Side-chain replacements in a minibinder against a DUF4440 protein

The surface covered by this binder belonged to a DUF4440 domain-containing protein from Alphaproteobacteria. It ran across helices, strands and loops, mixing methionines and aromatic rings with charged side chains.

The target sequence: MTNATKEEIIALETSYWEAMKRKDGQRTSQLSGKTSLTTGMRGVTTISKDKMGKMTEDGHWTLESYEFDDVEVVTPAPDVAIIAYTVKQKVTMDGKKQELHAADSSTWVRGANGWECHAHSEAFLQDGKSA

The starting minibinder, 64 residues long: SEEERRERVEAAYRAALRAAQEAGDENMMAILRFEYAWFKLFNDEEDDRRFYRFFEQAYERLTQ

The predicted pose of the binder on its target:
């Protein structure tokens, strides 16, 4: 078993974002570990595979578009990959279009049925703000 | 009660959003609305406590 390539991990992350864009909860569930960690401005949360799928389908937002930048991947083992990037996303929430910019990371682990995301972290950036 | 807890989070959200609007902080307004959308998907006391803390801290930062 060889380490994943950067391109393979980018494809996994992109599949997850495309699934969110399509509201494809079956795919986000498939791509998530049984229990995954999320961290962000609220702190730490655990989410089950099934709940991730349901939240993808039921979310009160529409992901219109996203763009990754500054993508980096490390592969500390053949079955572990960590990707980090900045992302600009355009979302519609209750009919209002908004832009968000964040630094995100995901930890991917290869299991019996393929790669699954076990952790996702998001830190919002304050670009365009003057000191 | 659950209702009181949820109402308290919503009140904190609205206060923080109003403060961001008054400060003209469009970025924080977007972040607050995004987090509120997540709040509407959760219904768990621990998550509600985390949302409350975030909205309260945002309000305090915006009004200092």
């Amino acid at each position: 078993m060889t380490n994943a390539t950067k391109e393979e991990i980018i494809a996994l992350e992109t599949s997850y974002w495309e699934a969110m864009k399509r509201k494809d909860g079956q795919r986000t569930s498939q791509l998530s570990g049984k229990t995954s960690l999320t961290t962000g401005m609220r702190g730490v949360t655990t989410i089950s595979k099934d709940k991730m799928g349901k939240m993808t389908e039921d979310g009160h937002w529409t992901l219109e578009s996203y763009e990754f930048d500054d993508v980096e991947v490390v592969t500390p083992a053949p079955d572990v990959a960590i990707i980090a990037y900045t992302v600009k996303q355009k979302v519609t929430m209750d009919g209002k279009k908004q832009e968000l910019h964040a630094a995100d990371s995901s930890t991917w682990v290869r299991g019996a049925n393929g790669w699954e995301c076990h952790a996702h972290s998001e830190a919002f950036l304050q670009d365009g703000k003057s000191a | 009660s659950e209702e009181e807890r949820r109402e308290r989070v919503e009140a904190a959200y609205r206060a923080a959003l109003r403060a961001a609007q008054e400060a003209g902080d469009e970025n924080m307004m977007a972040i607050l609305r995004f987090e509120y959308a997540w709040f509407k998907l959760f219904n768990d006391e621990e998550d509600d406590r985390r949302f409350y803390r975030f909205f309260e801290q945002a309000y305090e930062r915006l009004t200092q």

The binder's second helix lay against target residues M55, W61, M93, L100 and F124, while its third helix met the target loop carrying M41 and R42. All structures and binding outcomes here were computed, not measured. Each step made replacements in the best design so far, the incumbent.

We began with N27T, in the second helix. Put simply, the binder was predicted to stick about as before. Asparagine had only grazed target L125 and Q126, and threonine rested against Q126 with no evident benefit. The starting design stayed.

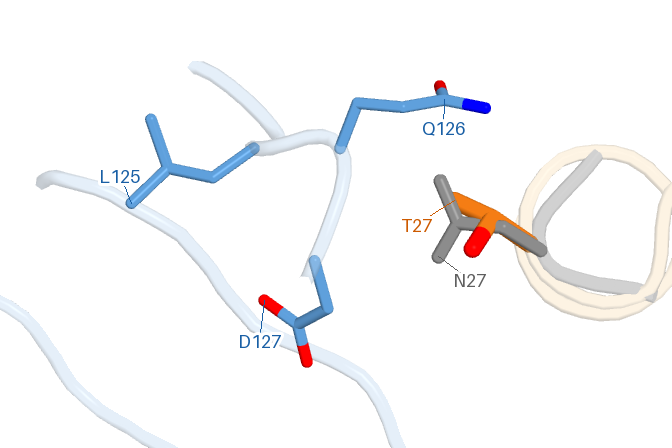
N27T beside target L125, Q126 and D127, with the old side chain gray, the new one orange and target residues blue. In every panel, a dashed line is a polar contact in that particular model; a bond that most other predictions lack is treated as absent in the text.

Incorporating D47K, in the third helix, left predicted affinity essentially unaltered. Lysine lay against T45, on a target strand that aspartate had hardly reached, but that contact apparently counted for little. The incumbent remained.

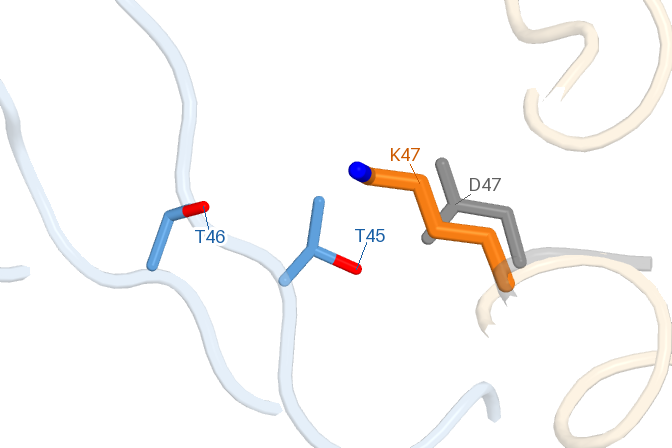
D47K near target T45 and T46.

The D47E variant, modelled with the target, was seemingly a stronger binder. Glutamate formed a salt bridge with target R42 and a hydrogen bond with T45. Since neither the shorter aspartate nor the long, positive lysine did as well, the gain probably needed both reach and an acidic tip. This became the incumbent.

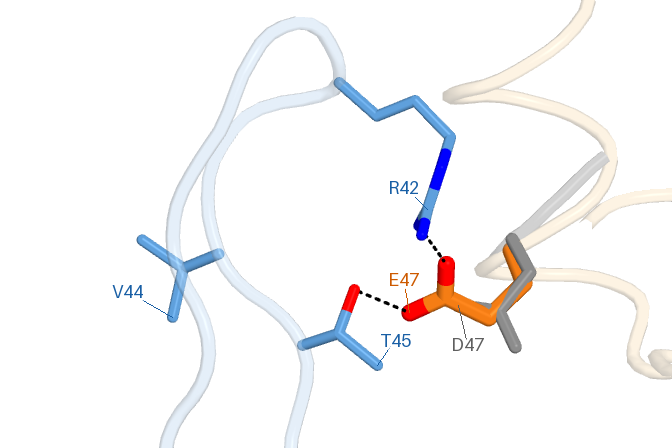
D47E with target R42, V44 and T45.

In mutant L41M/R50V, predicted binding was diminished. In the second helix, methionine gave up leucine's contacts with target D58, G59 and W61. In the third, valine touched target R42 but lacked arginine's hydrogen bond to the V44 backbone. Either loss could have mattered, and the pair was dropped.

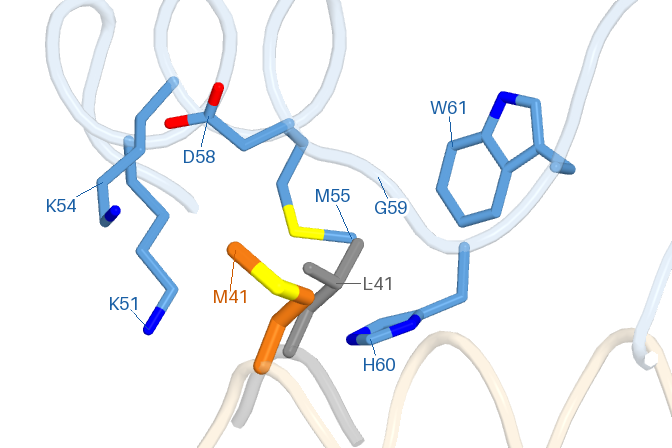
L41M among target K51, M55, D58, G59, H60 and W61.

What K40R did, basically, was leave modelled binding as it was. Like lysine, arginine reached from the second helix to lie against target H60 and pair with D94. One long, positive side chain seemed to serve for another, so the incumbent stood.

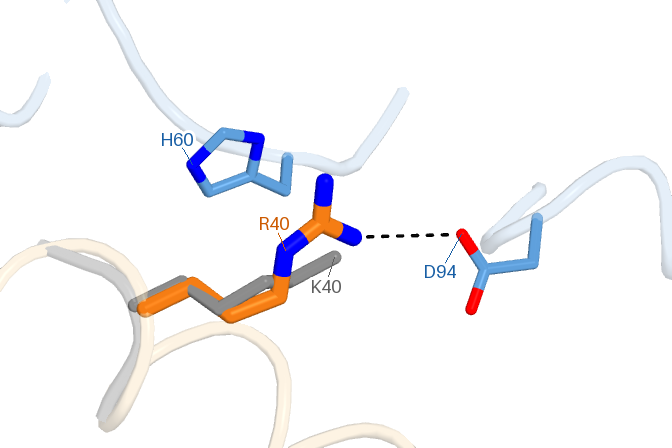
K40R with target H60 and D94.

It seemed from the prediction that A30L/E47L bound far less strongly than the incumbent, and it was set aside. No reliable bound arrangement emerged. Leucine at binder position 47 could not supply glutamate's polar bonds, and at 30 it may have crowded target Q98, where alanine had fitted closely. Their effects could not be separated.

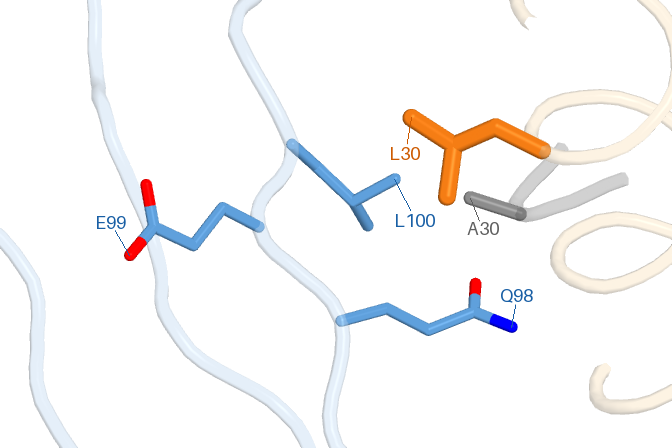
A30L beside target Q98, E99 and L100.

Put simply, F34Y made the binder stick more tightly in the model. This second-helix ring still sat against target M93, L100 and F124, while its new hydroxyl allowed a hydrogen bond to E122, plausibly adding a polar anchor at no cost in packing. In the binder's first helix, Y13 also gained a hydrogen bond, and R14 a salt bridge, to target D94. F34Y joined D47E in the incumbent.

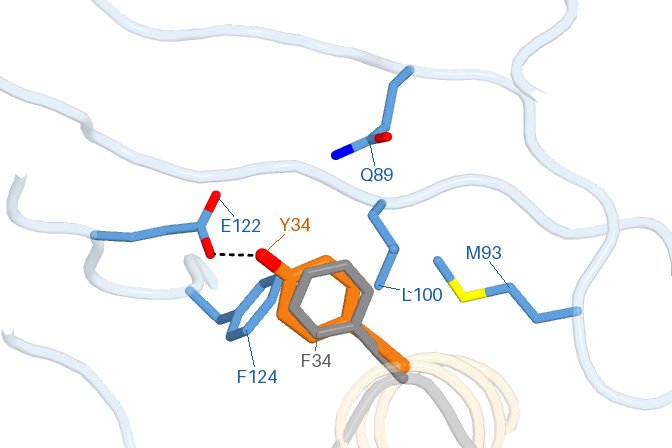
F34Y among target M93, L100, E122 and F124.

Incorporating R14V/E35S sharply reduced predicted affinity and left the binder's placement uncertain. Both replacements removed a charged partner: binder R14 had paired with target D94, and binder E35 with target R42. Those losses were a likely cause, in unknown shares, and neither replacement was kept.

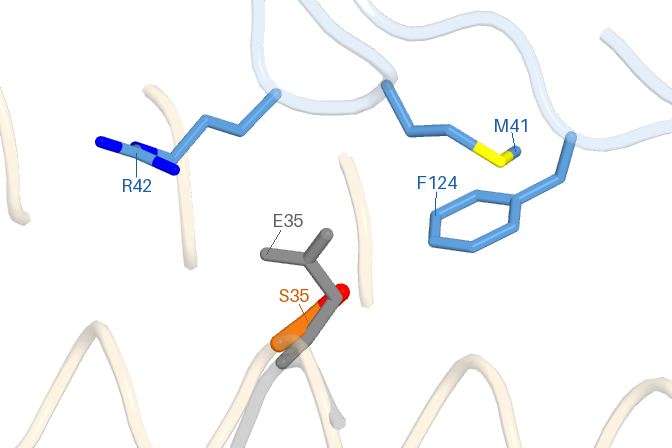
E35S near target M41, R42 and F124.

The F42Q variant, modelled in the complex, appeared to be a much weaker binder. Phenylalanine, late in the second helix, had covered target T45 and M55, whereas glutamine found no lasting contact. A flexible polar amide was presumably a poor substitute for a broad nonpolar ring, and F42 stayed.

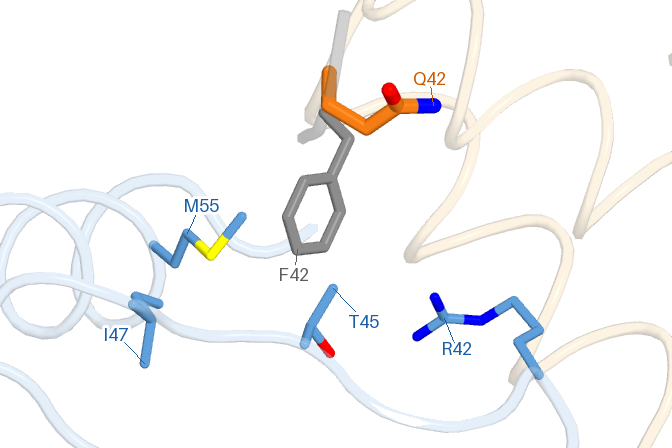
F42Q with target R42, T45, I47 and M55.

For mutant R14Y, computed binding was diminished. Tyrosine lost the salt bridge to target D94 and did not settle on the target, and the neighboring binder Y13 lost its hydrogen bond. Binder K40 paired with D94 instead, apparently without making up the difference. The incumbent kept its arginine.

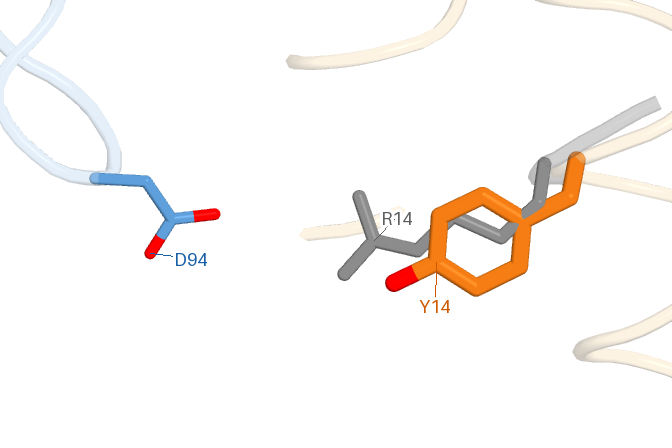
R14Y and target D94.

What L41M did on its own was reduce predicted binding. Methionine retained target M55, G59 and W61, and its backbone hydrogen-bonded to K51, but it let go of D58 and H60. Branched leucine probably filled this junction of helix and loop better, and it was retained. This suggested that L41M had also contributed to the earlier L41M/R50V result.

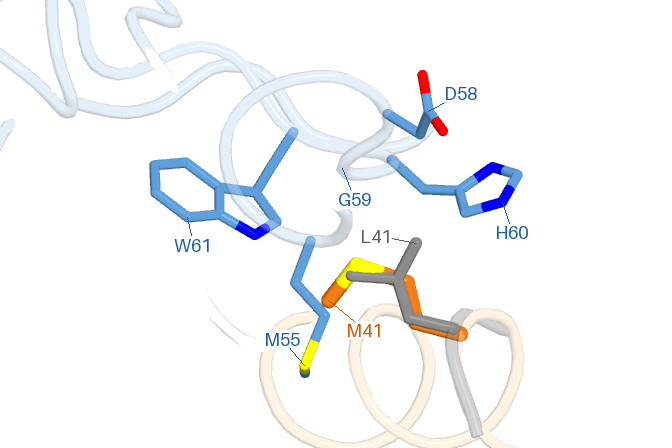
L41M against target M55, D58, G59, H60 and W61.

The A37Y/L41R variant seemed, by computation, to bind far less strongly than the incumbent, and was discarded. It could not be placed with confidence. Tyrosine may have been too large for alanine's spot against target H60 and M93, while arginine put a charge where leucine had met M55 and W61. Either could have been responsible.

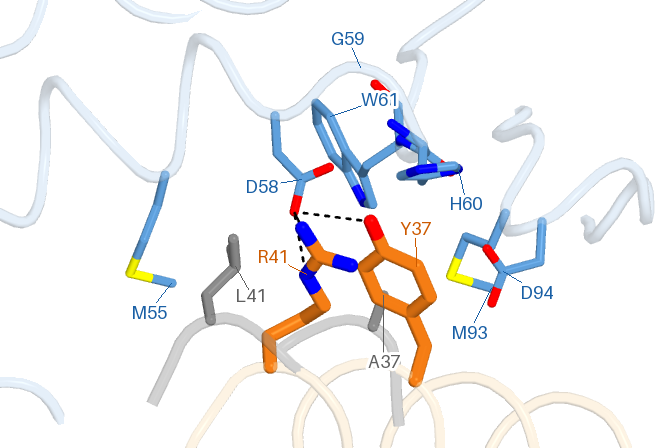
A37Y/L41R with target M55, H60, W61 and M93.

Put simply, R33V/E47M was expected to make the binder stick less tightly. In the second helix, valine touched target M93 but abandoned arginine's contacts with D94, K96 and Q98, including the hydrogen bond to Q98. Methionine still lay on target T45, without glutamate's bonds to it or to R42. Both traded polar bonds for nonpolar contact, a possible explanation, and neither was adopted.

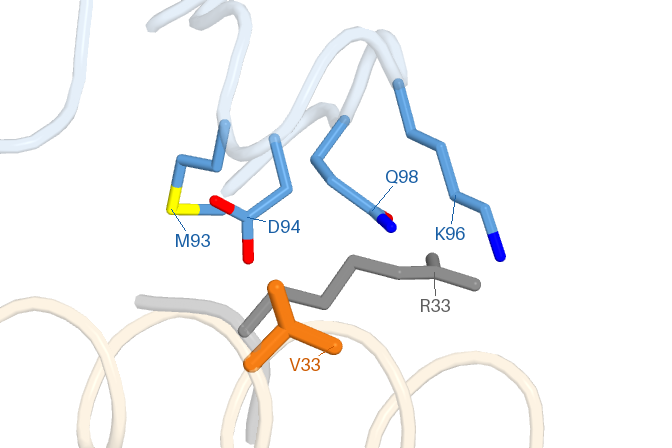
R33V near target M93, D94, K96 and Q98.

Incorporating N27H greatly reduced predicted affinity, so asparagine stayed. The local contacts did not explain this, since histidine rested on target Q126 and gained a hydrogen bond to the L125 backbone. Farther away, binder Y13 and R14 lost their bonds to target D94. Perhaps the ring shifted the binder in a way the smaller threonine had not.

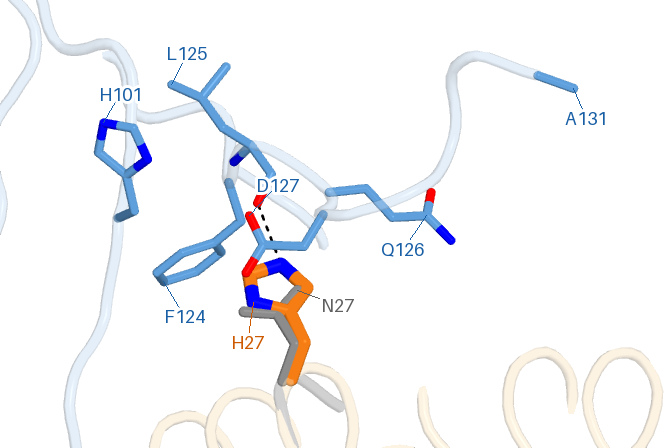
N27H beside target F124, L125, Q126 and D127.

Modelled with the target, A37I/L41F was seemingly a far weaker binder. Isoleucine added contact with target W61, but phenylalanine left the stretch from D58 to W61 for K51 and K54, keeping M55. The first helix's bonds to target D94 also disappeared. The combined bulk may have unseated the binder, and the incumbent held.

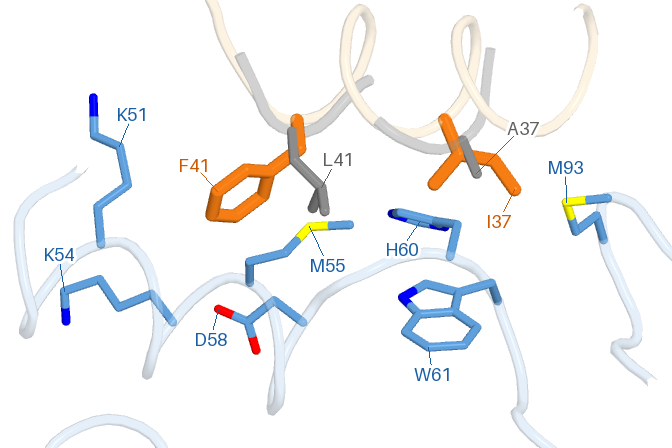
A37I/L41F among target K51, K54, M55, H60, W61 and M93.

In mutant R14L, predicted binding was greatly diminished, and arginine again stayed. Like tyrosine, leucine made no stable target contact, and binder Y13 released target D94 while binder K40 paired with it. Both results pointed to a need for the positive charge, though the contacts did not show why leucine cost more.

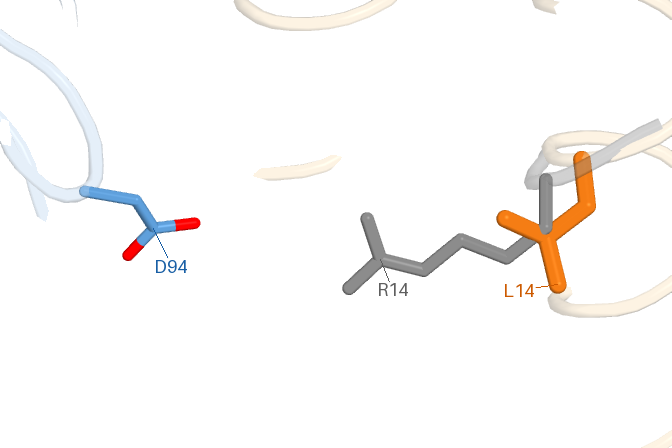
R14L and target D94.

What R50K/F54W did, basically, was boost predicted binding. Both third-helix positions kept their roles: lysine hydrogen-bonded to the backbone of target V44, and tryptophan lay against M41. The larger ring might have covered that methionine better, but the partners were unchanged and neither replacement was tried alone. Both entered the incumbent.

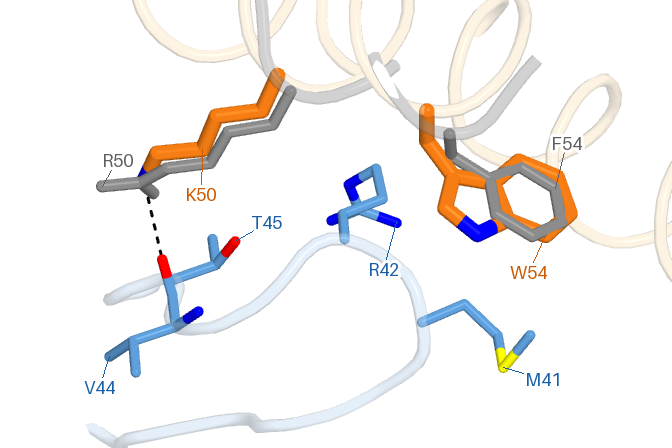
R50K/F54W with target M41, R42, V44 and T45.

It seemed from the model that K40Q/F51D bound much less strongly than this new incumbent, so it was not kept. Glutamine still touched target H60. In the third helix, aspartate replaced a ring lying on target R42 with a salt bridge to it, while binder Y13, R33 and Y36 lost contacts with target D94. The new charge pair apparently could not offset the loss of the ring, the lysine, or both.

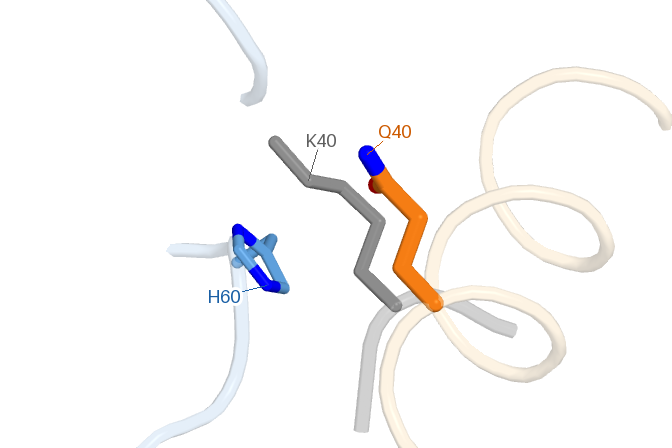
K40Q beside target H60.

The best design overall therefore carried F34Y/D47E/R50K/F54W. It was predicted to bind far better than the start, with a confidently modelled interface.

Its sequence: SEEERRERVEAAYRAALRAAQEAGDENMMAILRYEYAWFKLFNDEEEDRKFYRWFEQAYERLTQ

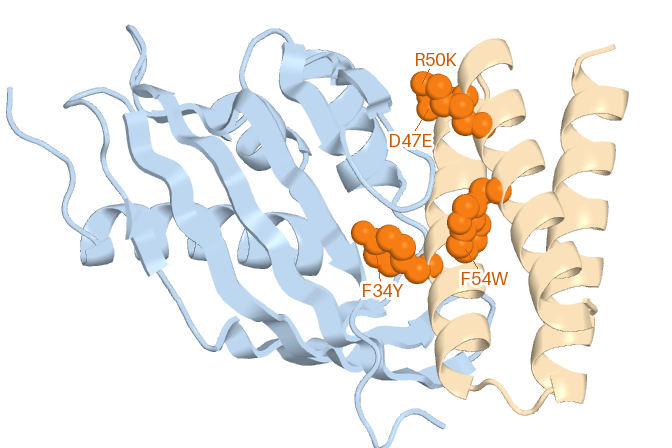
The whole final complex, with the target pale blue, the binder pale orange and the side chains of F34Y/D47E/R50K/F54W as orange spheres.

So what did this target want from a binder? The predictions favored a second helix with a closely fitted, largely nonpolar face. Binder Y34 covered target M93, L100 and F124 while bonding to E122, and binder W38, L41 and F42 gathered around target M55. Around that face, they favored charges able to reach their partners: arginine at binder position 14 for target D94, and glutamate at 47 for target R42 and T45. Lysine at 50 and tryptophan at 54 were favored as a pair.

The predictions argued against uncharged replacements at binder position 14, histidine at 27, methionine at 41 and glutamine at 42. With less certainty, because those replacements came in pairs, they also favored keeping the binder's small A30 and A37, its charged R33 and E35, and its aromatic F51. A new hydrogen bond or salt bridge was no guarantee of better predicted binding when established contacts were lost along the way.